User: What are the target and the starting design, and how do they sit together?

The target is a DUF3408 domain-containing protein from Bacteroidales: MKTEPKATRSKTKKIKNSSDYREVFLTNTQASNRSHVYIDREIVDCIKRYLPIIAPGVSVSGYLSNIFKDHIQCHWNKIHELYINESVKPLKRM

The binder is a nanobody, numbered sequentially along its chain: QVQLVESGGGLVRTGGSLRLSCAASGSISSIRYMKWYRQAPGLQREWIATIMRYSPPDYASSVEGRFTGSRENEETVYLYLNNLEPEDTAVYYCEVGLFIGNLSYWGQGTQVTVSS

Here is the predicted structure of the unmutated complex.
């Protein structure tokens, strides 16, 4: 009787690294100069359910700051392109 | 230290295709992103694509629809160049950004030449 051989599970397609997620998103970041914004309650409630489990010492605001910082850093070239393209468009007149 | 090797450049006719690759090696922390740039003689370097771990790729509007980035594995990405035009002639560079240390590294570049 043959069960699944190990060879059927590809080892060449490993693309996930959970330690990287912790280093970027679950690091304690302390900021003294913060700003207030409104975020949909459903999103915040979801984070409040899982964050204390995976990273008990990380605040919701710290976690969100890490996420937004990463997004801006990774997508900066596209954000900059969009900004340039829109800022040079003339104001529409009649 | 991280070392990057770009490859896959060459001479191709207008309308042709190439696959560029960027492979990182050495003492590697986990890679956050791999970016492609190009530089034609006498021009400024131009960003082309960003291939990320957790998001779909970003493309410059000048190449969107013709170029496609993909991730082979943790250390290797490809850039598929389709419907090439003479304006695409340039040295193509790869930049790797790491999660740890906020460090980035550059490769030596690979030449793409598109003839009419």
């Amino acid at each position: 009787m043959k069960t699944e051989p190990k060879a059927t599970r590809s080892k060449t397609k490993k693309i996930k690294n959970s330690s990287d997620y912790r280093e970027v998103f679950l690091t304690n970041t302390q900021a003294s100069n913060r700003s207030h914004v409104y975020i949909d309650r459903e999103i915040v409630d979801c984070i409040k359910r899982y964050l204390p489990i995976i990273a008990p010492g990380v605040s919701v605001s710290g976690y969100l700051s890490n996420i937004f910082k990463d997004h801006i850093q990774c997508h900066w070239n596209k954000i900059h392109e969009l900004y340039i393209n829109e800022s040079v468009k003339p104001l529409k007149r009649m | 230290q991280v070392q990057l090797v770009e490859s896959g450049g060459g001479l191709v006719r207008t309308g042709g295709s190439l696959r560029l690759s960027c492979a990182a090696s050495g003492s590697i922390s986990s890679i956050r992103y791999m970016k492609w740039y190009r530089q034609a003689p006498g021009l400024q370097r131009e960003w082309i694509a960003t291939i990320m771990r957790y998001s779909p790729p970003d493309y410059a509007s000048s190449v969107e629809g013709r170029f496609t980035g993909s991730r082979e594995n943790e250390e290797t990405v490809y850039l598929y160049l389709n419907n090439l035009e003479p304006e695409d002639t340039a040295v193509y560079y790869c930049e790797v950004g790491l999660f740890i240390g906020n460090l980035s590294y550059w490769g030596q570049g690979t030449q793409v030449t598109v003839s009419s």

Expert: The starting nanobody has no reliable placement on the target. All structures and binding outcomes here are computed, not measured. Each variant is compared with the baseline, the best design so far.

User: Is Y33K/Y54K, in CDR1 and CDR2, worth keeping?

Expert: Not especially; predicted binding barely changes. Two aromatic rings become flexible, positive side chains, but the nanobody is unsettled either way, leaving no contacts to compare.

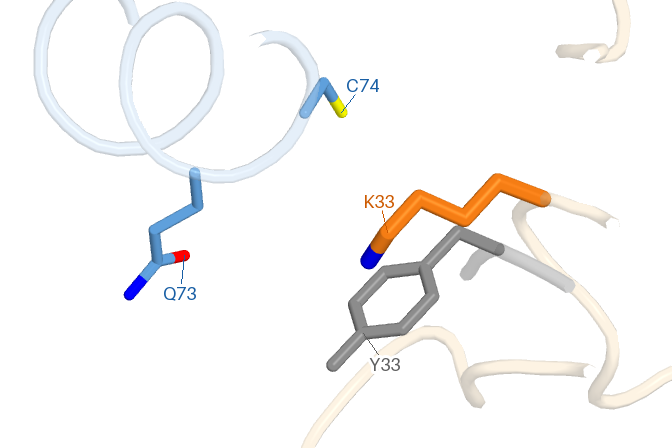
Y33K near target Gln73 and Cys74, with the old side chain gray, the new one orange and target residues blue. Throughout, dashed lines are the polar contacts of just the one model drawn; the text goes by what most predictions agree on, which may be fewer bonds.

User: Does R32K/I100V, in CDR1 and CDR3, help or hurt?

Expert: Neither, in the prediction. These conservative substitutions preserve a positive charge and a branched hydrophobic side chain, and the placement stays uncertain.

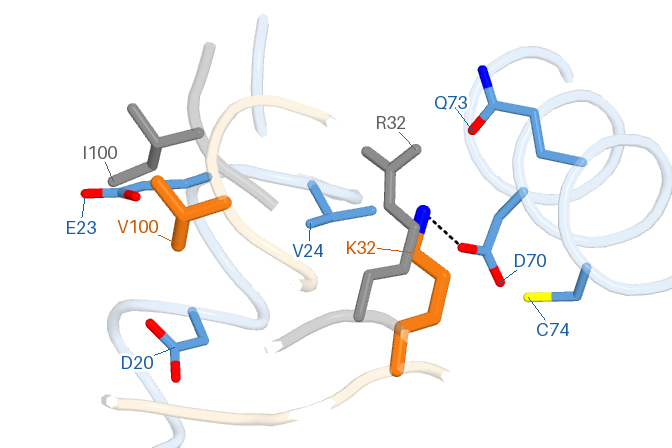
R32K/I100V with target residues including Val24, Asp70 and Gln73.

User: Does M52P/F99G, in CDR2 and CDR3, tighten or loosen the modelled complex?

Expert: It tightens it, and this variant becomes the baseline. A defined pose emerges, with Pro52 against target Cys74, while Gly99 makes no lasting contact. Proline may stiffen CDR2, and losing phenylalanine may free CDR3, but their effects cannot be separated.

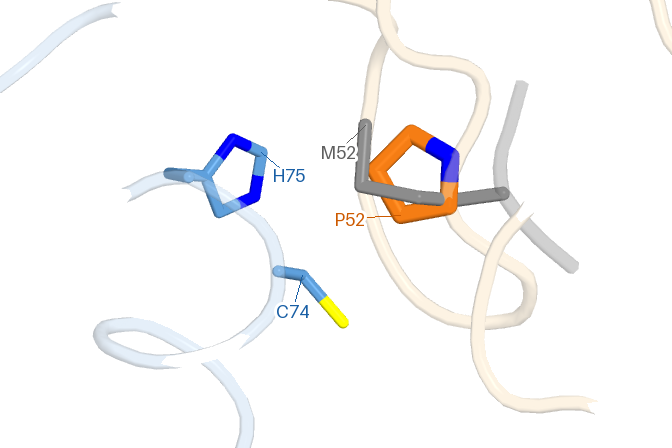
M52P beside target Cys74 and His75.

User: Would S29P/N102R, in CDR1 and CDR3, be worth adopting?

Expert: Not really; computed binding stays about level, so the baseline stands. Ser29 only grazes target Asp20 and Glu23, and proline still grazes Asp20. Arginine gives up Asn102's faint contact with target Gln73. Both positions seem peripheral in this pose.

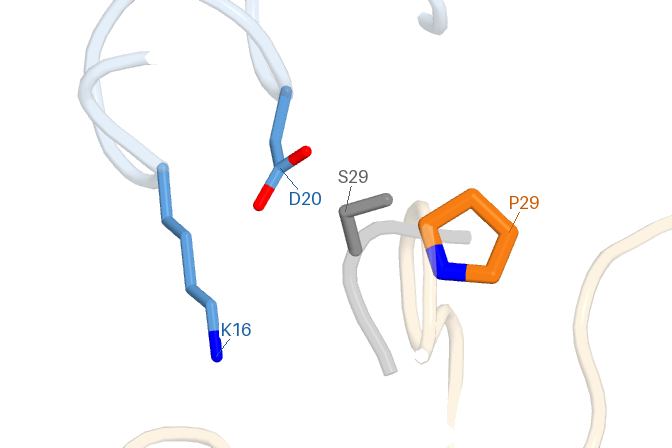
S29P near target Lys16 and Asp20.

User: Is D58G/N102E, in CDR2 and CDR3, a help or a hindrance?

Expert: A hindrance to predicted binding. The binder's Asp58 hydrogen-bonds to target His75 and rests against it and Lys78. Glycine has no side chain to do this, and the pose becomes uncertain. Glu102, replacing the asparagine near target Gln73, may also contribute.

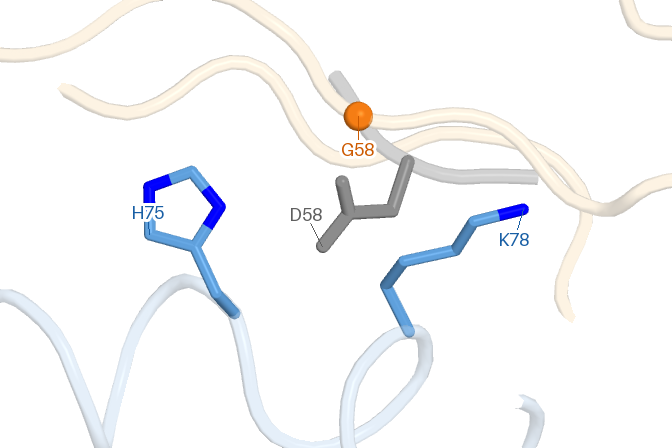
D58G beside target His75 and Lys78.

User: What does P56T/D58V, both in CDR2, do to the modelled complex?

Expert: It loosens it, and no dependable pose remains. Pro56 only brushes target His75, though it may shape the loop. Valine lacks Asp58's hydrogen bonding and its negative charge near target Lys78. Either substitution could be responsible.

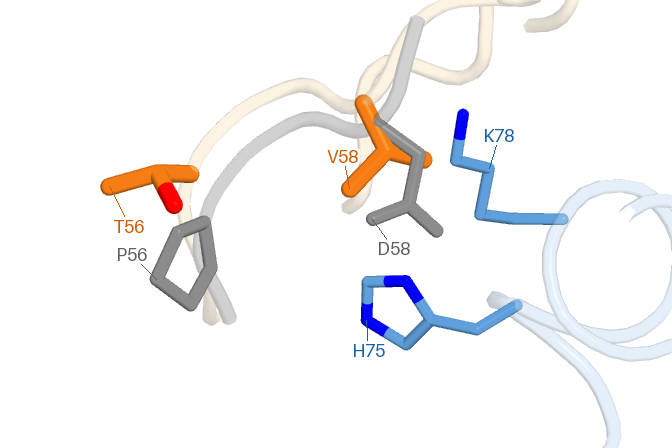
P56T/D58V with target His75 and Lys78.

User: Is Y54V alone worth keeping?

Expert: No, predicted binding declines. The binder's Tyr54 lies against target Tyr21, Val24 and Phe25 and hydrogen-bonds to Tyr21's backbone. With valine the placement becomes unreliable, suggesting that hydrophobicity is insufficient without tyrosine's reach, ring or hydroxyl.

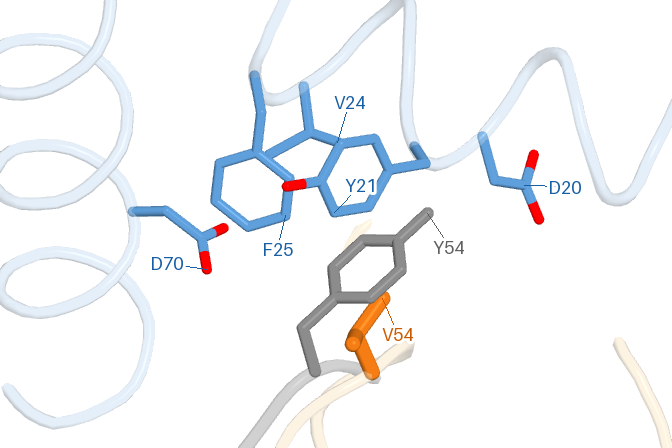
Y54V with target residues including Tyr21, Val24 and Phe25.

User: Does D58T help or hurt?

Expert: It hurts in the model, leaving no clear pose. Threonine can hydrogen-bond, but it is neutral and branches near the backbone. Aspartate's charge or shape apparently suits target His75 and Lys78 better.

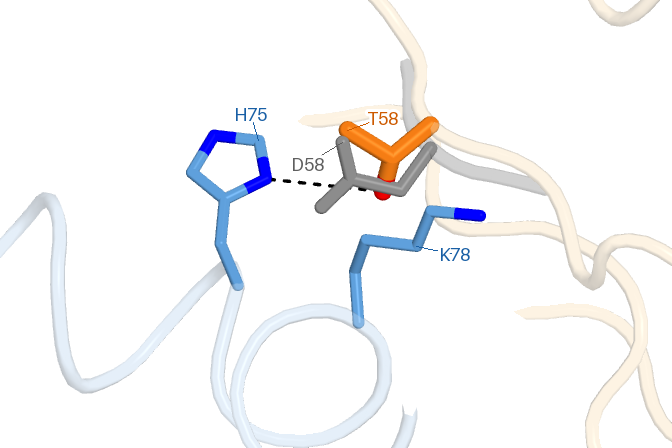
D58T beside target His75 and Lys78.

User: Does G26Q/Y54Q, in CDR1 and CDR2, make the computed complex tighter or looser?

Expert: Looser, with the placement again in doubt. Gly26 has no regular target contact, whereas Tyr54 covers the target's hydrophobic patch around Phe25. Polar glutamine probably covers it poorly, although replacing glycine could also disturb CDR1.

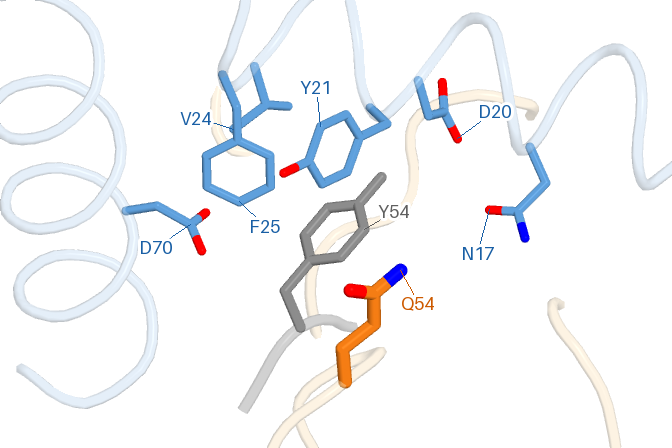
Y54Q with target residues including Tyr21, Val24 and Phe25.

User: Would S29T/D58P be worth adopting?

Expert: No, predicted binding weakens and the pose is lost. Threonine adds just a methyl group at the edge near target Asp20 and Glu23. Proline removes Asp58's bond to target His75 and constrains the backbone, making it the likelier cause, though it is not isolated here.

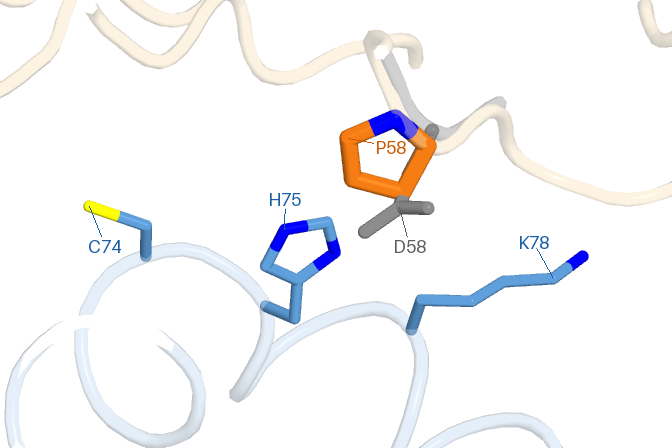
D58P near target Cys74, His75 and Lys78.

User: Does D58W help or hurt?

Expert: It hurts predicted binding badly, and the nanobody no longer settles. A bulky, neutral ring replaces the small acid against target His75 and Lys78, so crowding may compound the loss of charge.

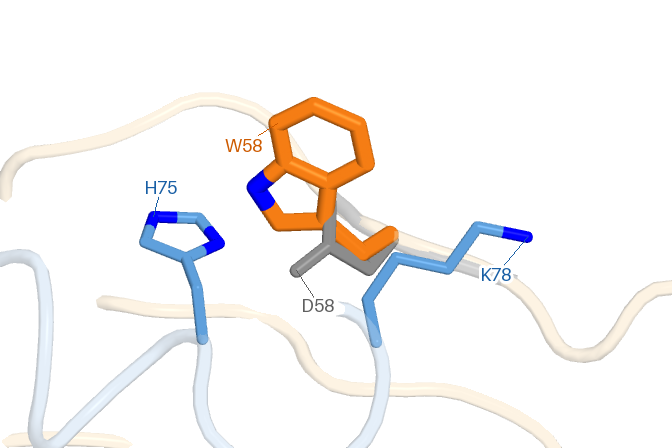
D58W laid onto the earlier design's pose, with target His75 and Lys78.

User: Does S30V/I100L, in CDR1 and CDR3, tighten or loosen the modelled complex?

Expert: It tightens it greatly, giving a new baseline. Neither old residue holds a steady contact. Val30 now nestles against target Asp20, Glu23 and Val24, its backbone hydrogen-bonding to Glu23. Leu100 also meets Val24, and its backbone bonds to target Gln73. Elsewhere, binder Tyr37 gains a hydrogen bond to target Asn77, while binder Glu64 loses its salt bridge with target Lys78. Burying Val24 between hydrophobic side chains plausibly explains the gain, which belongs to the pair.

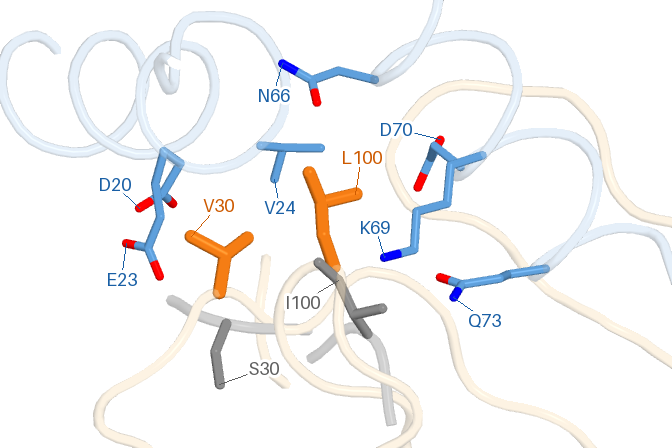
S30V/I100L with target residues including Asp20, Glu23, Val24 and Gln73.

User: On this baseline, is Y54V worth keeping?

Expert: No, predicted binding falls sharply. Tyr54's packing on target Tyr21, Val24 and Phe25 and its bond to Tyr21's backbone disappear along with the defined pose. Val30 and Leu100 evidently cannot compensate.

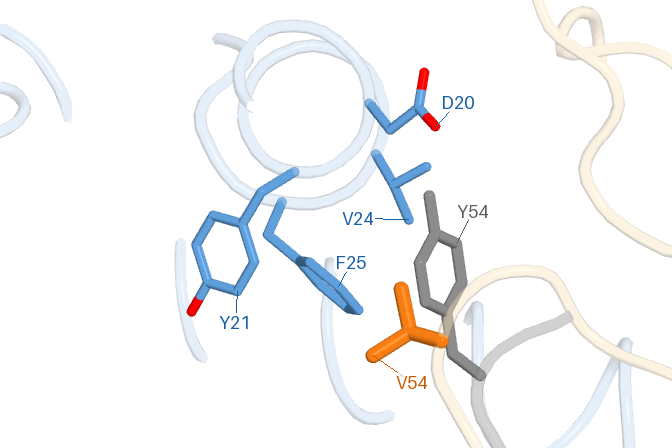
Y54V with target Asp20, Tyr21, Val24 and Phe25.

User: Does Y33M/Y54K help or hurt?

Expert: It hurts severely in the model, and no trustworthy pose survives. Methionine replaces the ring resting on target Cys74, while lysine brings charge to Tyr54's hydrophobic patch. Losing Tyr54 could suffice, so methionine's effect is unclear. The earlier Y54K variant probably looks harmless because its baseline has no settled interface to lose.

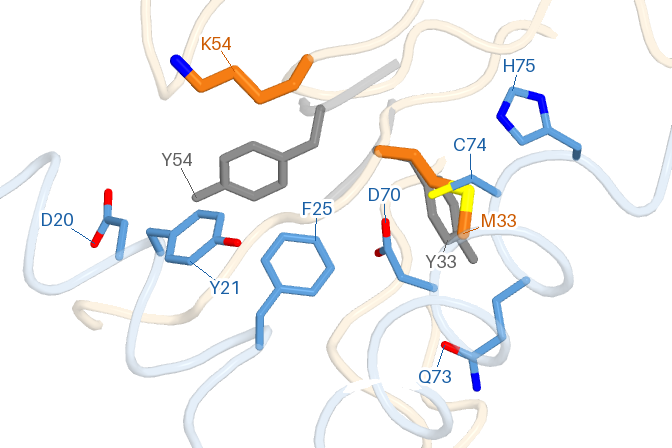
Y33M/Y54K laid onto the earlier design's pose, with target residues including Tyr21, Phe25 and Cys74.

User: Does T50V, in CDR2, tighten or loosen the computed complex?

Expert: It tightens it, and this variant becomes the baseline. Threonine skims target Cys74 and Asn77; valine, with a methyl replacing the hydroxyl, skims Cys74 and His75. Binder Lys35 gains packing on Cys74 and a hydrogen bond to target Gln73's backbone, and Leu100 reaches target Asp70. Meanwhile, binder Tyr37 loses its bond to Asn77, and Asp58 lets go of His75, so that bond is apparently dispensable here. The benefit seems to come indirectly, from a shift in seating.

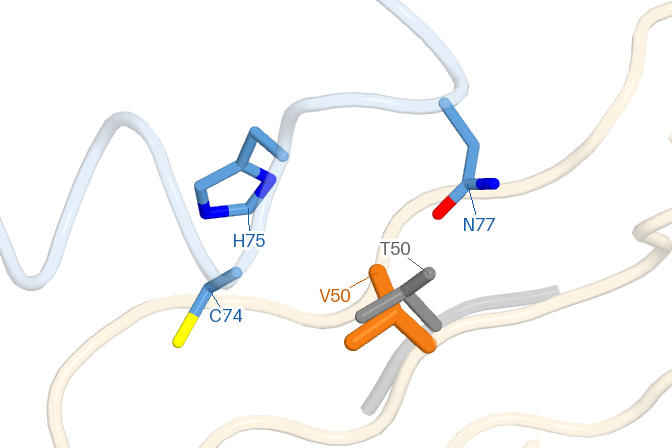
T50V near target Cys74, His75 and Asn77.

User: Would V50T/Y54D be worth adopting?

Expert: No, predicted binding declines. Thr50 again skims target Cys74 and Asn77, while Asp54 keeps none of tyrosine's contacts. Binder Asp58 regains its bond to target His75, and binder Tyr33 and Lys35 lean on target Gln73 and Asn77, respectively. However, hydrogen bonds vanish from Val30 to target Glu23, and from binder Arg32 and Lys35 to Gln73. Undoing a favorable substitution and putting an acid at a hydrophobic patch probably both contribute.

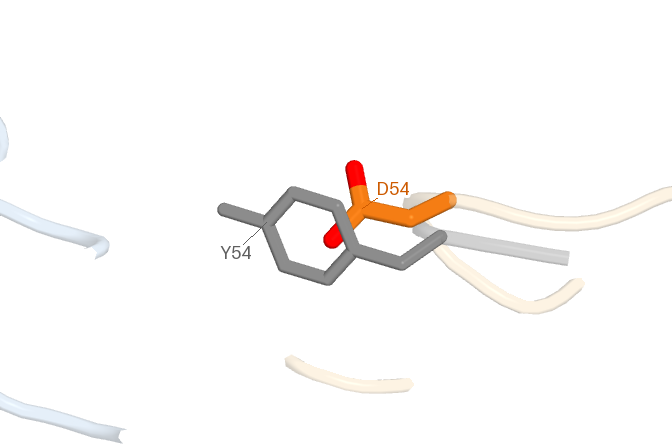
Y54D, with the old binder laid onto the new pose and no target residue close enough to draw.

User: Which design comes out best overall?

Expert: The one carrying S30V/T50V/M52P/F99G/I100L. Its predicted binding is far better than the starting design's, with moderate confidence in the interface.

Its sequence is: QVQLVESGGGLVRTGGSLRLSCAASGSISVIRYMKWYRQAPGLQREWIAVIPRYSPPDYASSVEGRFTGSRENEETVYLYLNNLEPEDTAVYYCEVGLGLGNLSYWGQGTQVTVSS

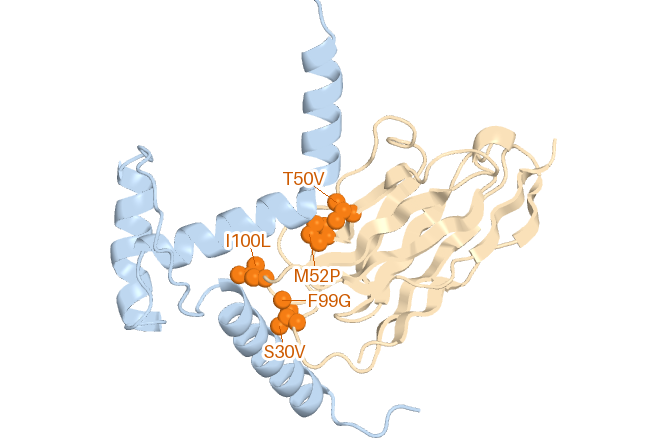
The whole final complex, with the target pale blue, the binder pale orange and side chains that differ from the start as orange spheres.

User: What does this target want from a binder?

Expert: The predictions favor hydrophobic cover on its helices. Binder Tyr54 has the clearest support, spanning target Tyr21, Val24 and Phe25. Aliphatic Val30 and Leu100 also close around Val24, while binder Tyr33, Pro52 and, lightly, Val50 meet target Cys74. Small Gly99 accompanies Pro52, with its own contribution unresolved.

Polar contacts surround this core. Binder Arg53 and Arg32 form salt bridges with target Asp20 and Asp70, and binder Lys35 hydrogen-bonds to target Gln73 and Asn77, though none of these binder residues is tested alone. At binder position 58, the predictions favor small, acidic aspartate beside target Lys78.

They argue against neutral, and especially bulky, replacements at 58, and against trading Tyr54 for a small aliphatic, polar or charged side chain.